# Notebook: a minibinder for a bacterial plasmid stabilization system protein

The target is a plasmid stabilization system protein from bacteria, possibly one domain of it. The binder is a 63-residue minibinder.

Target sequence: MDIEFSRSAAKFLQSADRPTCERIKAGILGLMQQPPIGDIKVLQGWKPASCRLRIEKYRVVYSYLQRENGETYLYIRDIGARDGIYK

Starting binder sequence: MKKEIEKSKEFTGKSFYELFRKAKAWADEVAKGNKYDIEATINKLSPSEVTLLARLTYEEEVQ

The two are predicted to dock like this:
Amino acid sequence: MDIEFSRSAAKFLQSADRPTCERIKAGILGLMQQPPIGDIKVLQGWKPASCRLRIEKYRVVYSYLQRENGETYLYIRDIGARDGIYK
Amino acid sequence: MKKEIEKSKEFTGKSFYELFRKAKAWADEVAKGNKYDIEATINKLSPSEVTLLARLTYEEEVQ
């Protein structure tokens, strides 16, 4: 399964320190498991349907989206510190 | 007059930290001071291997 990063998510990872980048990698590896592993919540009212993975003080907002050929990919919509994305 | 430029490059390694920084450094070099957007796709992810495809978009002045 491919993992696509929004421009804002890619920009976050370009500026984050090494420990933060590696924690986010580990969290995304957990999402790739069957079933997904992590501190996950479904976000109410988001379109497309989205979830939040919490990693310490950071949140990863993501969705499973379909390519035209029907293949599913993981879309990382946003990565931010607490008080940055929601609530 | 401006025209839109699109370029891509693939990076392989173990670390998100290093790969996203390599992608940024490449984008800085290619865009030569122009503002740019960068998008990333990871098409291989394991504890020991990451392959990152970076797609760079920017506008440059044509004189």

Every structure and every binding effect here comes from a structure prediction model's view of the interface; nothing is measured, and real binding is unknown.

The target's site combines a greasy helical surface (Ala10, Leu13, Ile28, Leu29, Met32), an edge strand (Ile3, Glu4, Phe5) and charged residues, notably Arg7, Arg18, Glu22 and Lys25. In the starting pose, the binder's first helix lays Phe16, Tyr17 and Phe20 on the target's helices, while its second strand pairs with the target's strand through the backbones of Ala40 and Ile42. Each round makes substitutions on the template, the best design so far.

## Round 1: Phe16Tyr, Arg21Glu

If the binder undergoes Phe16Tyr and Arg21Glu, its complex with the target is predicted to form far less readily. In the template, helix residue Phe16 packs on the target's Phe5, Leu13, Cys21, Lys25 and Ile28, and the Arg21 side chain hydrogen-bonds to the backbone of Leu13, Gln14 and Ala16. The variant has no reliably modelled pose, so its new contacts are unknown. Glutamate reverses arginine's charge, which may cost those bonds, but the two changes cannot be separated. The template stays.

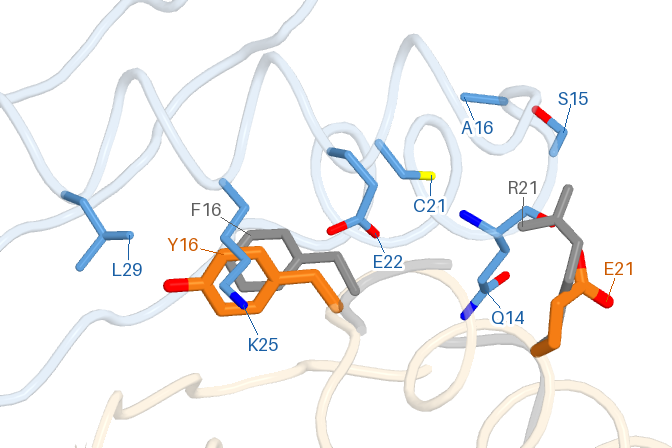
Phe16Tyr and Arg21Glu laid onto the earlier design's pose, with old side chains gray, new ones orange and target residues, including Gln14, Ala16 and Lys25, blue. Dashes in these pictures mark polar contacts in a single prediction; the text goes by what most predictions agree on, which may be fewer bonds.

## Round 2: Tyr17Lys, Lys24Asp, Asn43Val

With the template as the baseline, Tyr17Lys, Lys24Asp and Asn43Val together are predicted to lower affinity for the target. Helix residue Tyr17 packs on the target's Asp17, Arg18 and Cys21; Lys17 shifts toward Leu13, Gln14 and Cys21 and bonds to the backbone of Gln14 and Ala16. Asp24 gains a salt bridge with the target's Arg7, but the binder's Asp37 loses its own. Residue 43 only grazes Asp2 either way. Perhaps the charge pairing is merely traded, not added. The template stays.

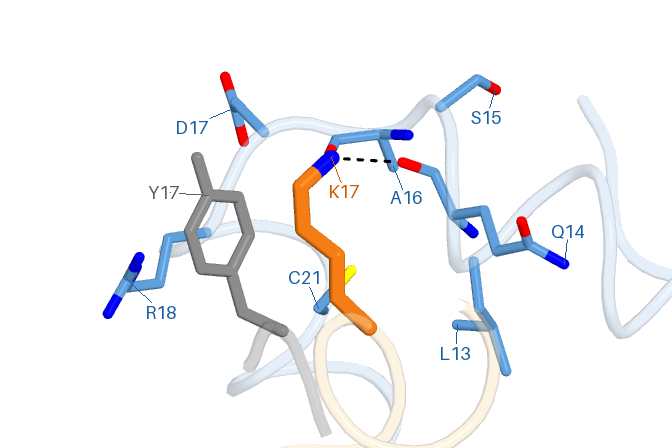
Tyr17Lys beside the target's Leu13, Gln14, Ala16, Arg18 and Cys21.

## Round 3: Phe20Trp, Thr41His, Val50Trp

Predicted binding by the Phe20Trp, Thr41His, Val50Trp variant trails that of the template by a wide margin. Phe20, on the helix, packs on the target's Phe5, Ala10, Leu13 and Gln14. Thr41, on the second strand, touches Asp2 and Glu4, and Val50, on the third, touches Lys25. No trustworthy pose emerges for the variant. Tryptophan is bulkier than phenylalanine and may not fit Phe20's place, though any of the three could be responsible. The template stays.

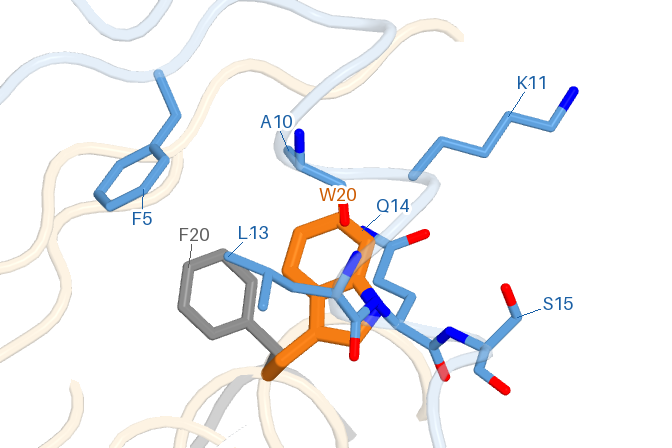
Phe20Trp laid onto the earlier design's pose, near the target's Phe5, Ala10, Leu13 and Gln14.

## Round 4: Arg21Trp, Lys24His

What Arg21Trp with Lys24His produces, where the target is concerned, is much weaker predicted binding. Both residues sit on the first helix: Arg21 bonds to the backbone of the target's Leu13, Gln14 and Ala16, and Lys24 rests on Gln14. The model cannot place the variant with confidence. Tryptophan lacks arginine's charged, flexible end, a plausible loss here, but histidine's share is unresolved. The template stays.

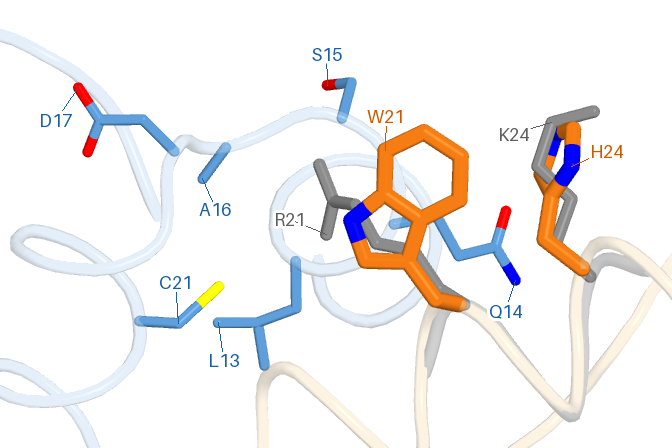
Arg21Trp and Lys24His laid onto the earlier design's pose, near the target's Leu13, Gln14 and Ala16.

## Round 5: Arg21Lys, Thr41Ser

For the variant Arg21Lys with Thr41Ser, predicted target affinity versus the template is similar. Lys21 still bonds to the backbone of the target's Gln14 and packs on its side chain, though the links to Leu13 and Ala16 go. Ser41 swaps packing on Asp2 and Glu4 for a hydrogen bond to Glu4, and the binder's Arg55 gains a salt bridge with Glu4. Lysine keeps the positive charge, which may be why the helix tolerates it. Neither substitution is carried forward.

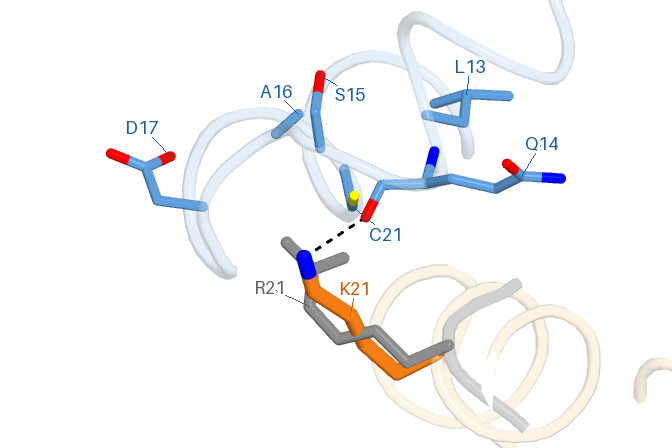
Arg21Lys near the target's Leu13, Gln14 and Ala16.

## Round 6: Ile38Pro, Ile42Leu

If the binder undergoes Ile38Pro and Ile42Leu, its complex with the target is predicted to form far less readily. Both residues lie on the second strand. Ile38 makes only marginal contact with the target's Arg7, Ala10 and Gln14, whereas Ile42 pairs backbone to backbone with Ile3 and packs on Ile3 and Phe5. The variant's pose is unreliable. Proline lacks the backbone N–H that strands commonly use for pairing, so it is a reasonable suspect, not a proven one. The template stays.

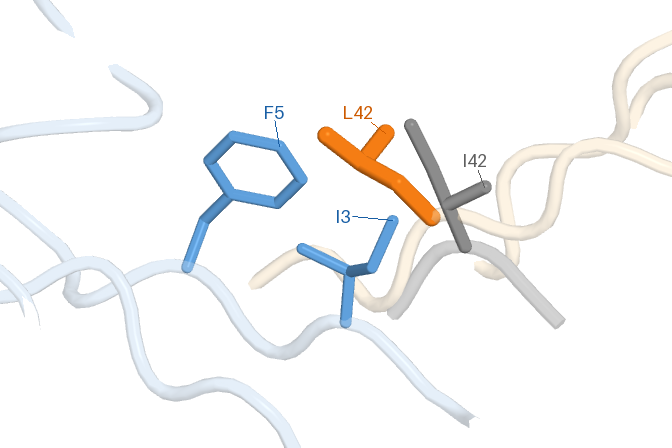
Ile42Leu laid onto the earlier design's pose, beside the target's Ile3 and Phe5.

## Round 7: Lys14Arg, Phe16Tyr, Ile38Asp

With the template as the baseline, Lys14Arg, Phe16Tyr and Ile38Asp are together predicted to lower affinity for the target greatly. Loop residue Lys14 bonds through its backbone to the target's Lys25, Phe16 fills its largely greasy patch, and Ile38 grazes Arg7, Ala10 and Gln14. No dependable pose shows what replaces them. Asp38 puts a charge where a greasy side chain was, a likely cost, but the blame stays shared. The template stays.

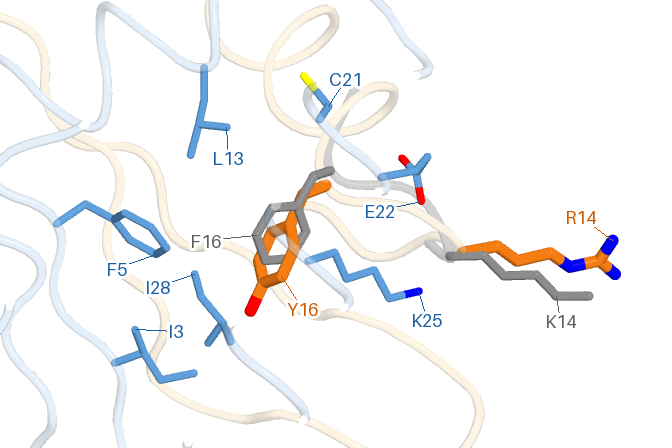
Phe16Tyr and Lys14Arg laid onto the earlier design's pose, near the target's Phe5, Leu13, Cys21 and Lys25.

## Round 8: Phe20His, Asp37Ala, Ile42Gln

Predicted binding by the Phe20His, Asp37Ala, Ile42Gln variant falls far short of the template's. Phe20 packs on the target's Phe5, Ala10, Leu13 and Gln14; Asp37, at the second strand, holds a salt bridge with Arg7; Ile42 packs on Ile3 and Phe5. The model settles on no clear pose. Two greasy side chains become polar and one charge disappears, which plausibly weakens the interface, though no single change can be blamed. The template stays.

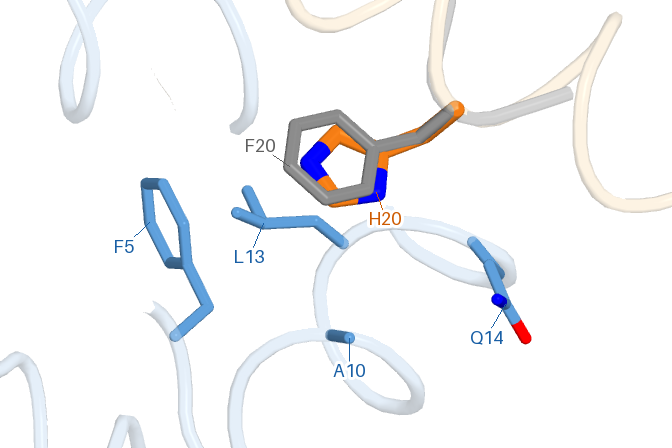
Phe20His laid onto the earlier design's pose, near the target's Phe5, Ala10, Leu13 and Gln14.

## Round 9: Thr41Ser, Leu45Ile, Ser46Asp

What Thr41Ser, Leu45Ile and Ser46Asp produce, where the target is concerned, is much weaker predicted binding. Strand residue Leu45 packs on the target's Ile3, Lys25 and Leu29; Ile45 keeps Ile3 and Leu29 but loses Lys25. Asp46 finds no lasting contact, and the backbone bond from the binder's Pro47 to Lys25 vanishes. Ser41 bonds to Glu4, as in Round 5. The weakened hold on Lys25 may matter, but it hardly accounts for so large a drop. The template stays.

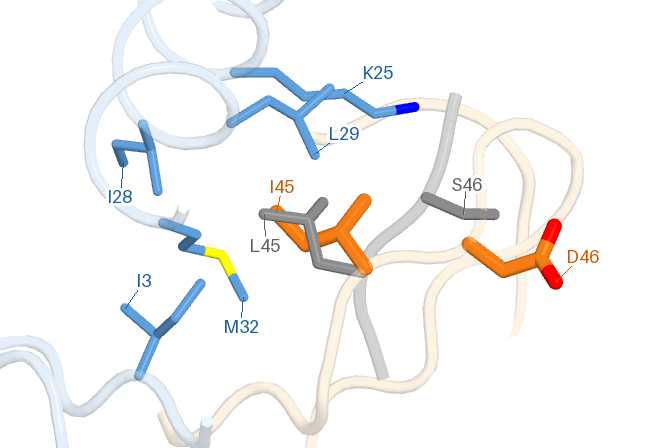
Leu45Ile and Ser46Asp near the target's Ile3, Lys25 and Leu29.

## Round 10: Glu6Lys, Asp28Glu, Asn43Ser

For the variant Glu6Lys, Asp28Glu, Asn43Ser, predicted target affinity versus the template is higher. Residues 6, on the first strand, and 28, on the first helix, have no lasting contact with the target before or after, and residue 43 grazes Asp2 in both cases. The contacts therefore do not explain the gain, nor show which substitution supplies it. All three are carried forward in the new template.

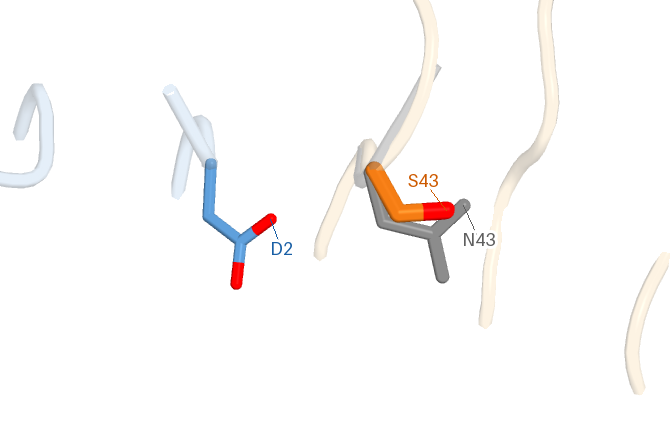
Asn43Ser beside the target's Asp2.

## Round 11: Phe16Met, Glu18Lys, Leu45Trp

If the binder undergoes Phe16Met, Glu18Lys and Leu45Trp, its complex with the target is predicted to form far less readily. Met16 keeps the target's Leu13, Cys21 and Lys25 but loses Phe5, Ile28 and the backbone bond to Glu22. Trp45 keeps Ile3, Lys25 and Leu29 but drops Ile28. On the helix, Glu18 has a salt bridge with Arg18; Lys18 sets like charge against it, a probable penalty. New bonds to Glu4 from Thr41 and Arg55 do not compensate. The template stays.

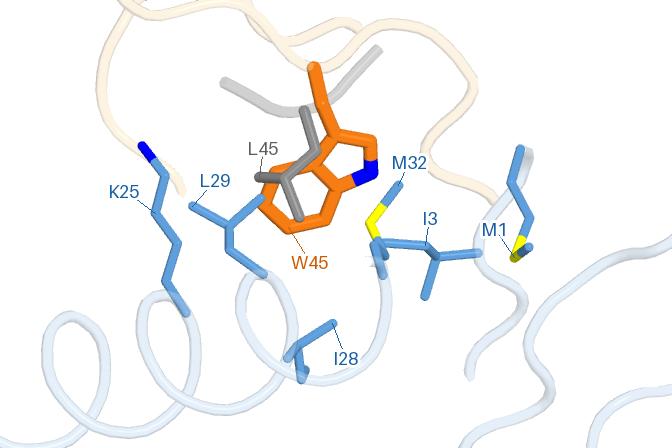
Leu45Trp near the target's Ile3, Lys25, Ile28 and Leu29.

## Round 12: Phe16Val, Asp37Ser, Ser46Asn

With the template as the baseline, Phe16Val, Asp37Ser and Ser46Asn are together predicted to lower affinity for the target severely. Phe16 packs broadly on the target's helices and Phe5, Asp37 pairs with Arg7, and Ser46 bonds through its backbone to Lys25. The variant's pose is too uncertain to read. Valine is smaller than phenylalanine and probably covers less of the patch, while serine lacks aspartate's charge; their effects remain entangled. The template stays.

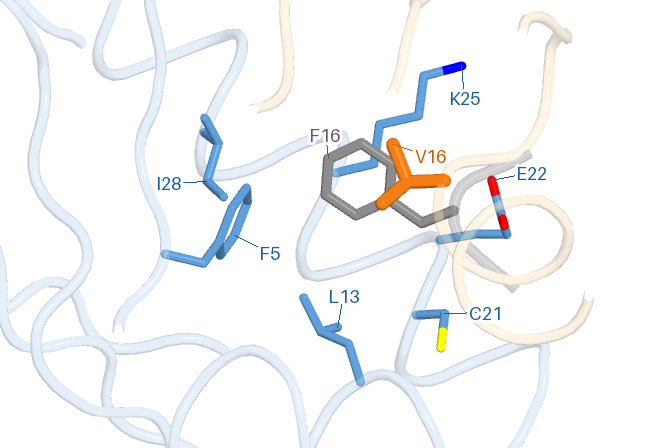
Phe16Val laid onto the earlier design's pose, near the target's Phe5, Leu13, Cys21, Lys25 and Ile28.

## Round 13: Glu39Leu, Ile42Val

Predicted binding by the Glu39Leu, Ile42Val variant resembles that of the template. Strand residue Glu39 packs on the target's Arg7 and forms a salt bridge with it; Leu39 keeps only the packing. Val42 retains both the backbone pairing with Ile3 and the packing on Ile3 and Phe5. Valine is a slightly smaller greasy side chain, so its easy fit is unsurprising, and the salt bridge from residue 39 seems dispensable. Neither substitution is carried forward.

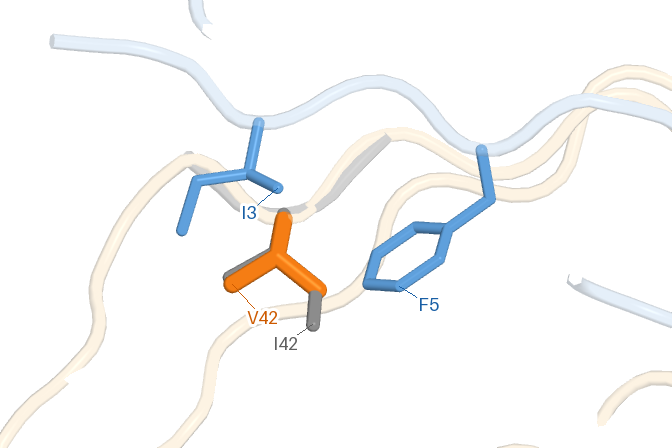
Ile42Val beside the target's Ile3 and Phe5.

## Round 14: Tyr17Asp, Thr41Glu, Ser46Met

What Tyr17Asp, Thr41Glu and Ser46Met produce, where the target is concerned, is far weaker predicted binding. Tyr17 packs on the target's Asp17, Arg18 and Cys21, Thr41 on Asp2 and Glu4, and Ser46 bonds through its backbone to Lys25. No pose is clear enough to show the replacements. Glu41 would bring negative charge to an already acidic spot, a likely source of repulsion, though not an isolated one. The template stays.

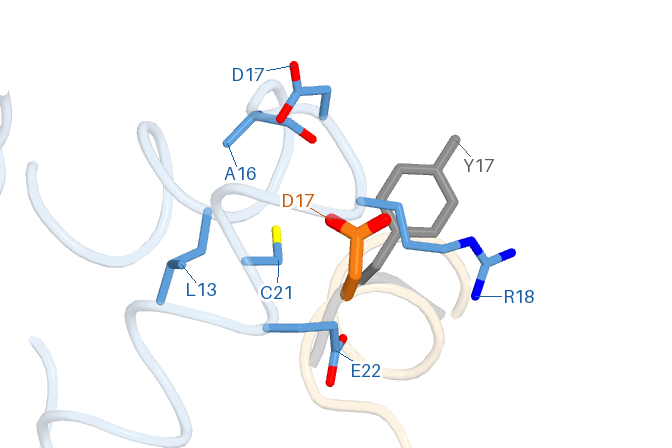
Tyr17Asp laid onto the earlier design's pose, near the target's Asp17, Arg18 and Cys21.

## Round 15: Thr41Ser, Leu45Phe

For the variant Thr41Ser with Leu45Phe, predicted target affinity versus the template is similar. Phe45 keeps all of leucine's contacts, the target's Ile3, Lys25, Ile28 and Leu29, and adds Met32. Ser41 keeps Glu4 but gives up Asp2, while the binder's Arg55 gains a salt bridge with Glu4 and Phe16 loses Ile28. Gains and losses may roughly cancel. Neither substitution is carried forward.

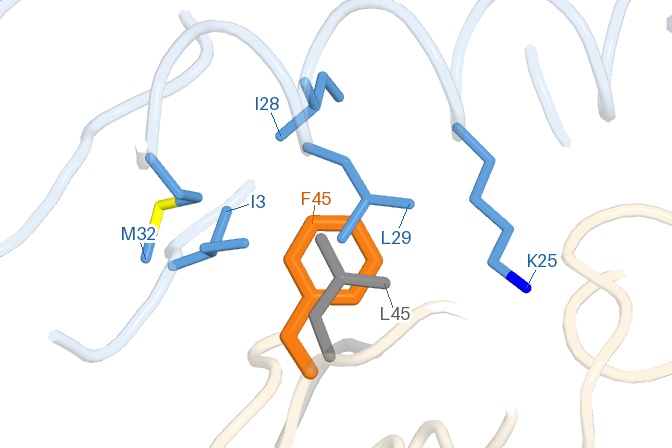
Leu45Phe near the target's Ile3, Lys25, Ile28, Leu29 and Met32.

## Round 16: Lys44Phe, Val50Leu

If the binder undergoes Lys44Phe and Val50Leu, its complex with the target is predicted to form more readily. Lys44, on the second strand, has no lasting contact; Phe44 packs on the target's Leu29 and Met32. Leu50 touches Lys25 more lightly than valine does. Thr41 and Arg55 now engage Glu4, and Ser43 bonds to Asp2, while Phe16 gives up Leu13 and Cys21. Greasy Phe44 meeting greasy residues is the likeliest benefit, though Leu50 is not tested apart. Both are carried forward in the new template.

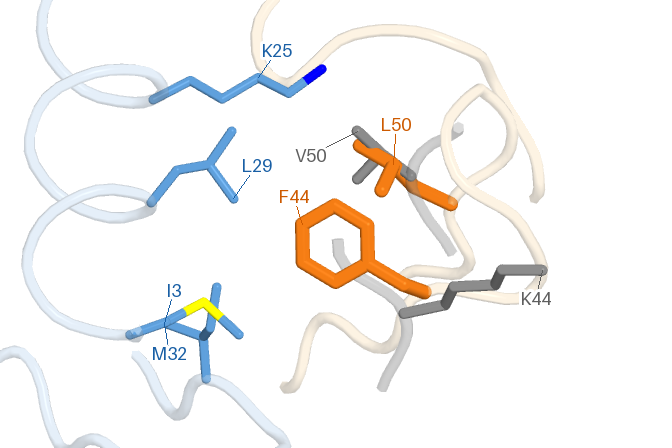
Lys44Phe and Val50Leu near the target's Lys25, Leu29 and Met32.

## Round 17: Ser15Ala, Phe20Tyr

With the template as the baseline, Ser15Ala and Phe20Tyr together are predicted to lower affinity for the target drastically. Loop residue Ser15 only brushes the target's Arg18 and Glu22, whereas Phe20 packs on Phe5, Ala10, Leu13 and Gln14. The variant has no pose worth trusting. Tyrosine adds a polar hydroxyl to a ring in mostly greasy surroundings, which may be the main cost. The template stays.

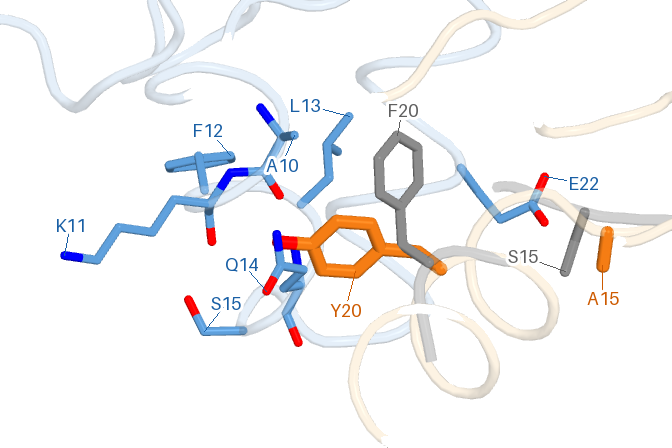
Phe20Tyr and Ser15Ala laid onto the earlier design's pose, near the target's Ala10, Leu13, Gln14 and Glu22.

## Round 18: Lys24Arg, Glu39Asp

Predicted binding by the Lys24Arg, Glu39Asp variant trails that of the template. On paper the contacts improve: Arg24 keeps its packing on the target's Gln14 and adds a bond to that residue's backbone, and Asp39 packs on Arg7 and gains a salt bridge with it. The contacts thus leave the loss unexplained. The template stays.

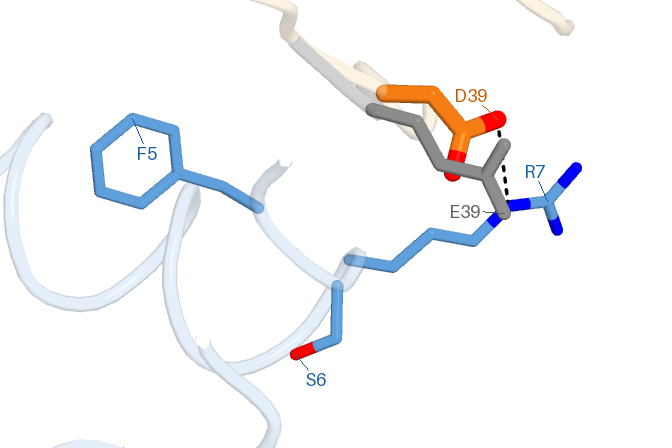
Glu39Asp beside the target's Phe5 and Arg7.

## The best design

The best design overall is the template set in Round 16. It differs from the start by Glu6Lys, Asp28Glu, Asn43Ser, Lys44Phe and Val50Leu, and is predicted to bind better than the start.

Final binder sequence: MKKEIKKSKEFTGKSFYELFRKAKAWAEEVAKGNKYDIEATISFLSPSELTLLARLTYEEEVQ

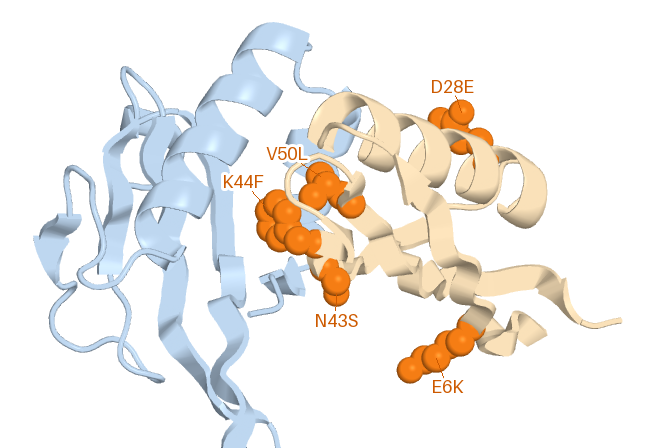
The whole final complex, with the target pale blue, the binder pale orange and the side chains that differ from the start shown as orange spheres.

## What this target wants from a binder

The predictions favor a greasy, aromatic helix face. Phenylalanine at 20 sits against the target's Phe5, Ala10 and Leu13, and sets containing tryptophan, histidine or tyrosine there all fare far worse. Phenylalanine at 16 looks similarly preferred over tyrosine, methionine and valine. Tyrosine at 17 outdoes the sets with lysine or aspartate. Position 21 wants a positive charge to reach the target's helix backbone: lysine is tolerated, while glutamate and tryptophan appear only in failing sets.

On the strand, position 42 suits isoleucine or valine, pairing with the target's Ile3. Phenylalanine at 44 probably helps by covering Leu29 and Met32. Position 45 accepts leucine or phenylalanine, while the sets with isoleucine or tryptophan do poorly. Aspartate at 37, facing Arg7, seems worth keeping; position 39 can apparently do without its charge. At 41, threonine is the safe choice, and serine is tolerated in two of its three sets.

What to avoid, on these predictions, is polar or charged replacement of the greasy contacts, negative charge near the target's Asp2 and Glu4, and positive charge near its Arg18. Because every round combines substitutions, these remain preferences to test singly, and the gain from Round 10 remains unexplained.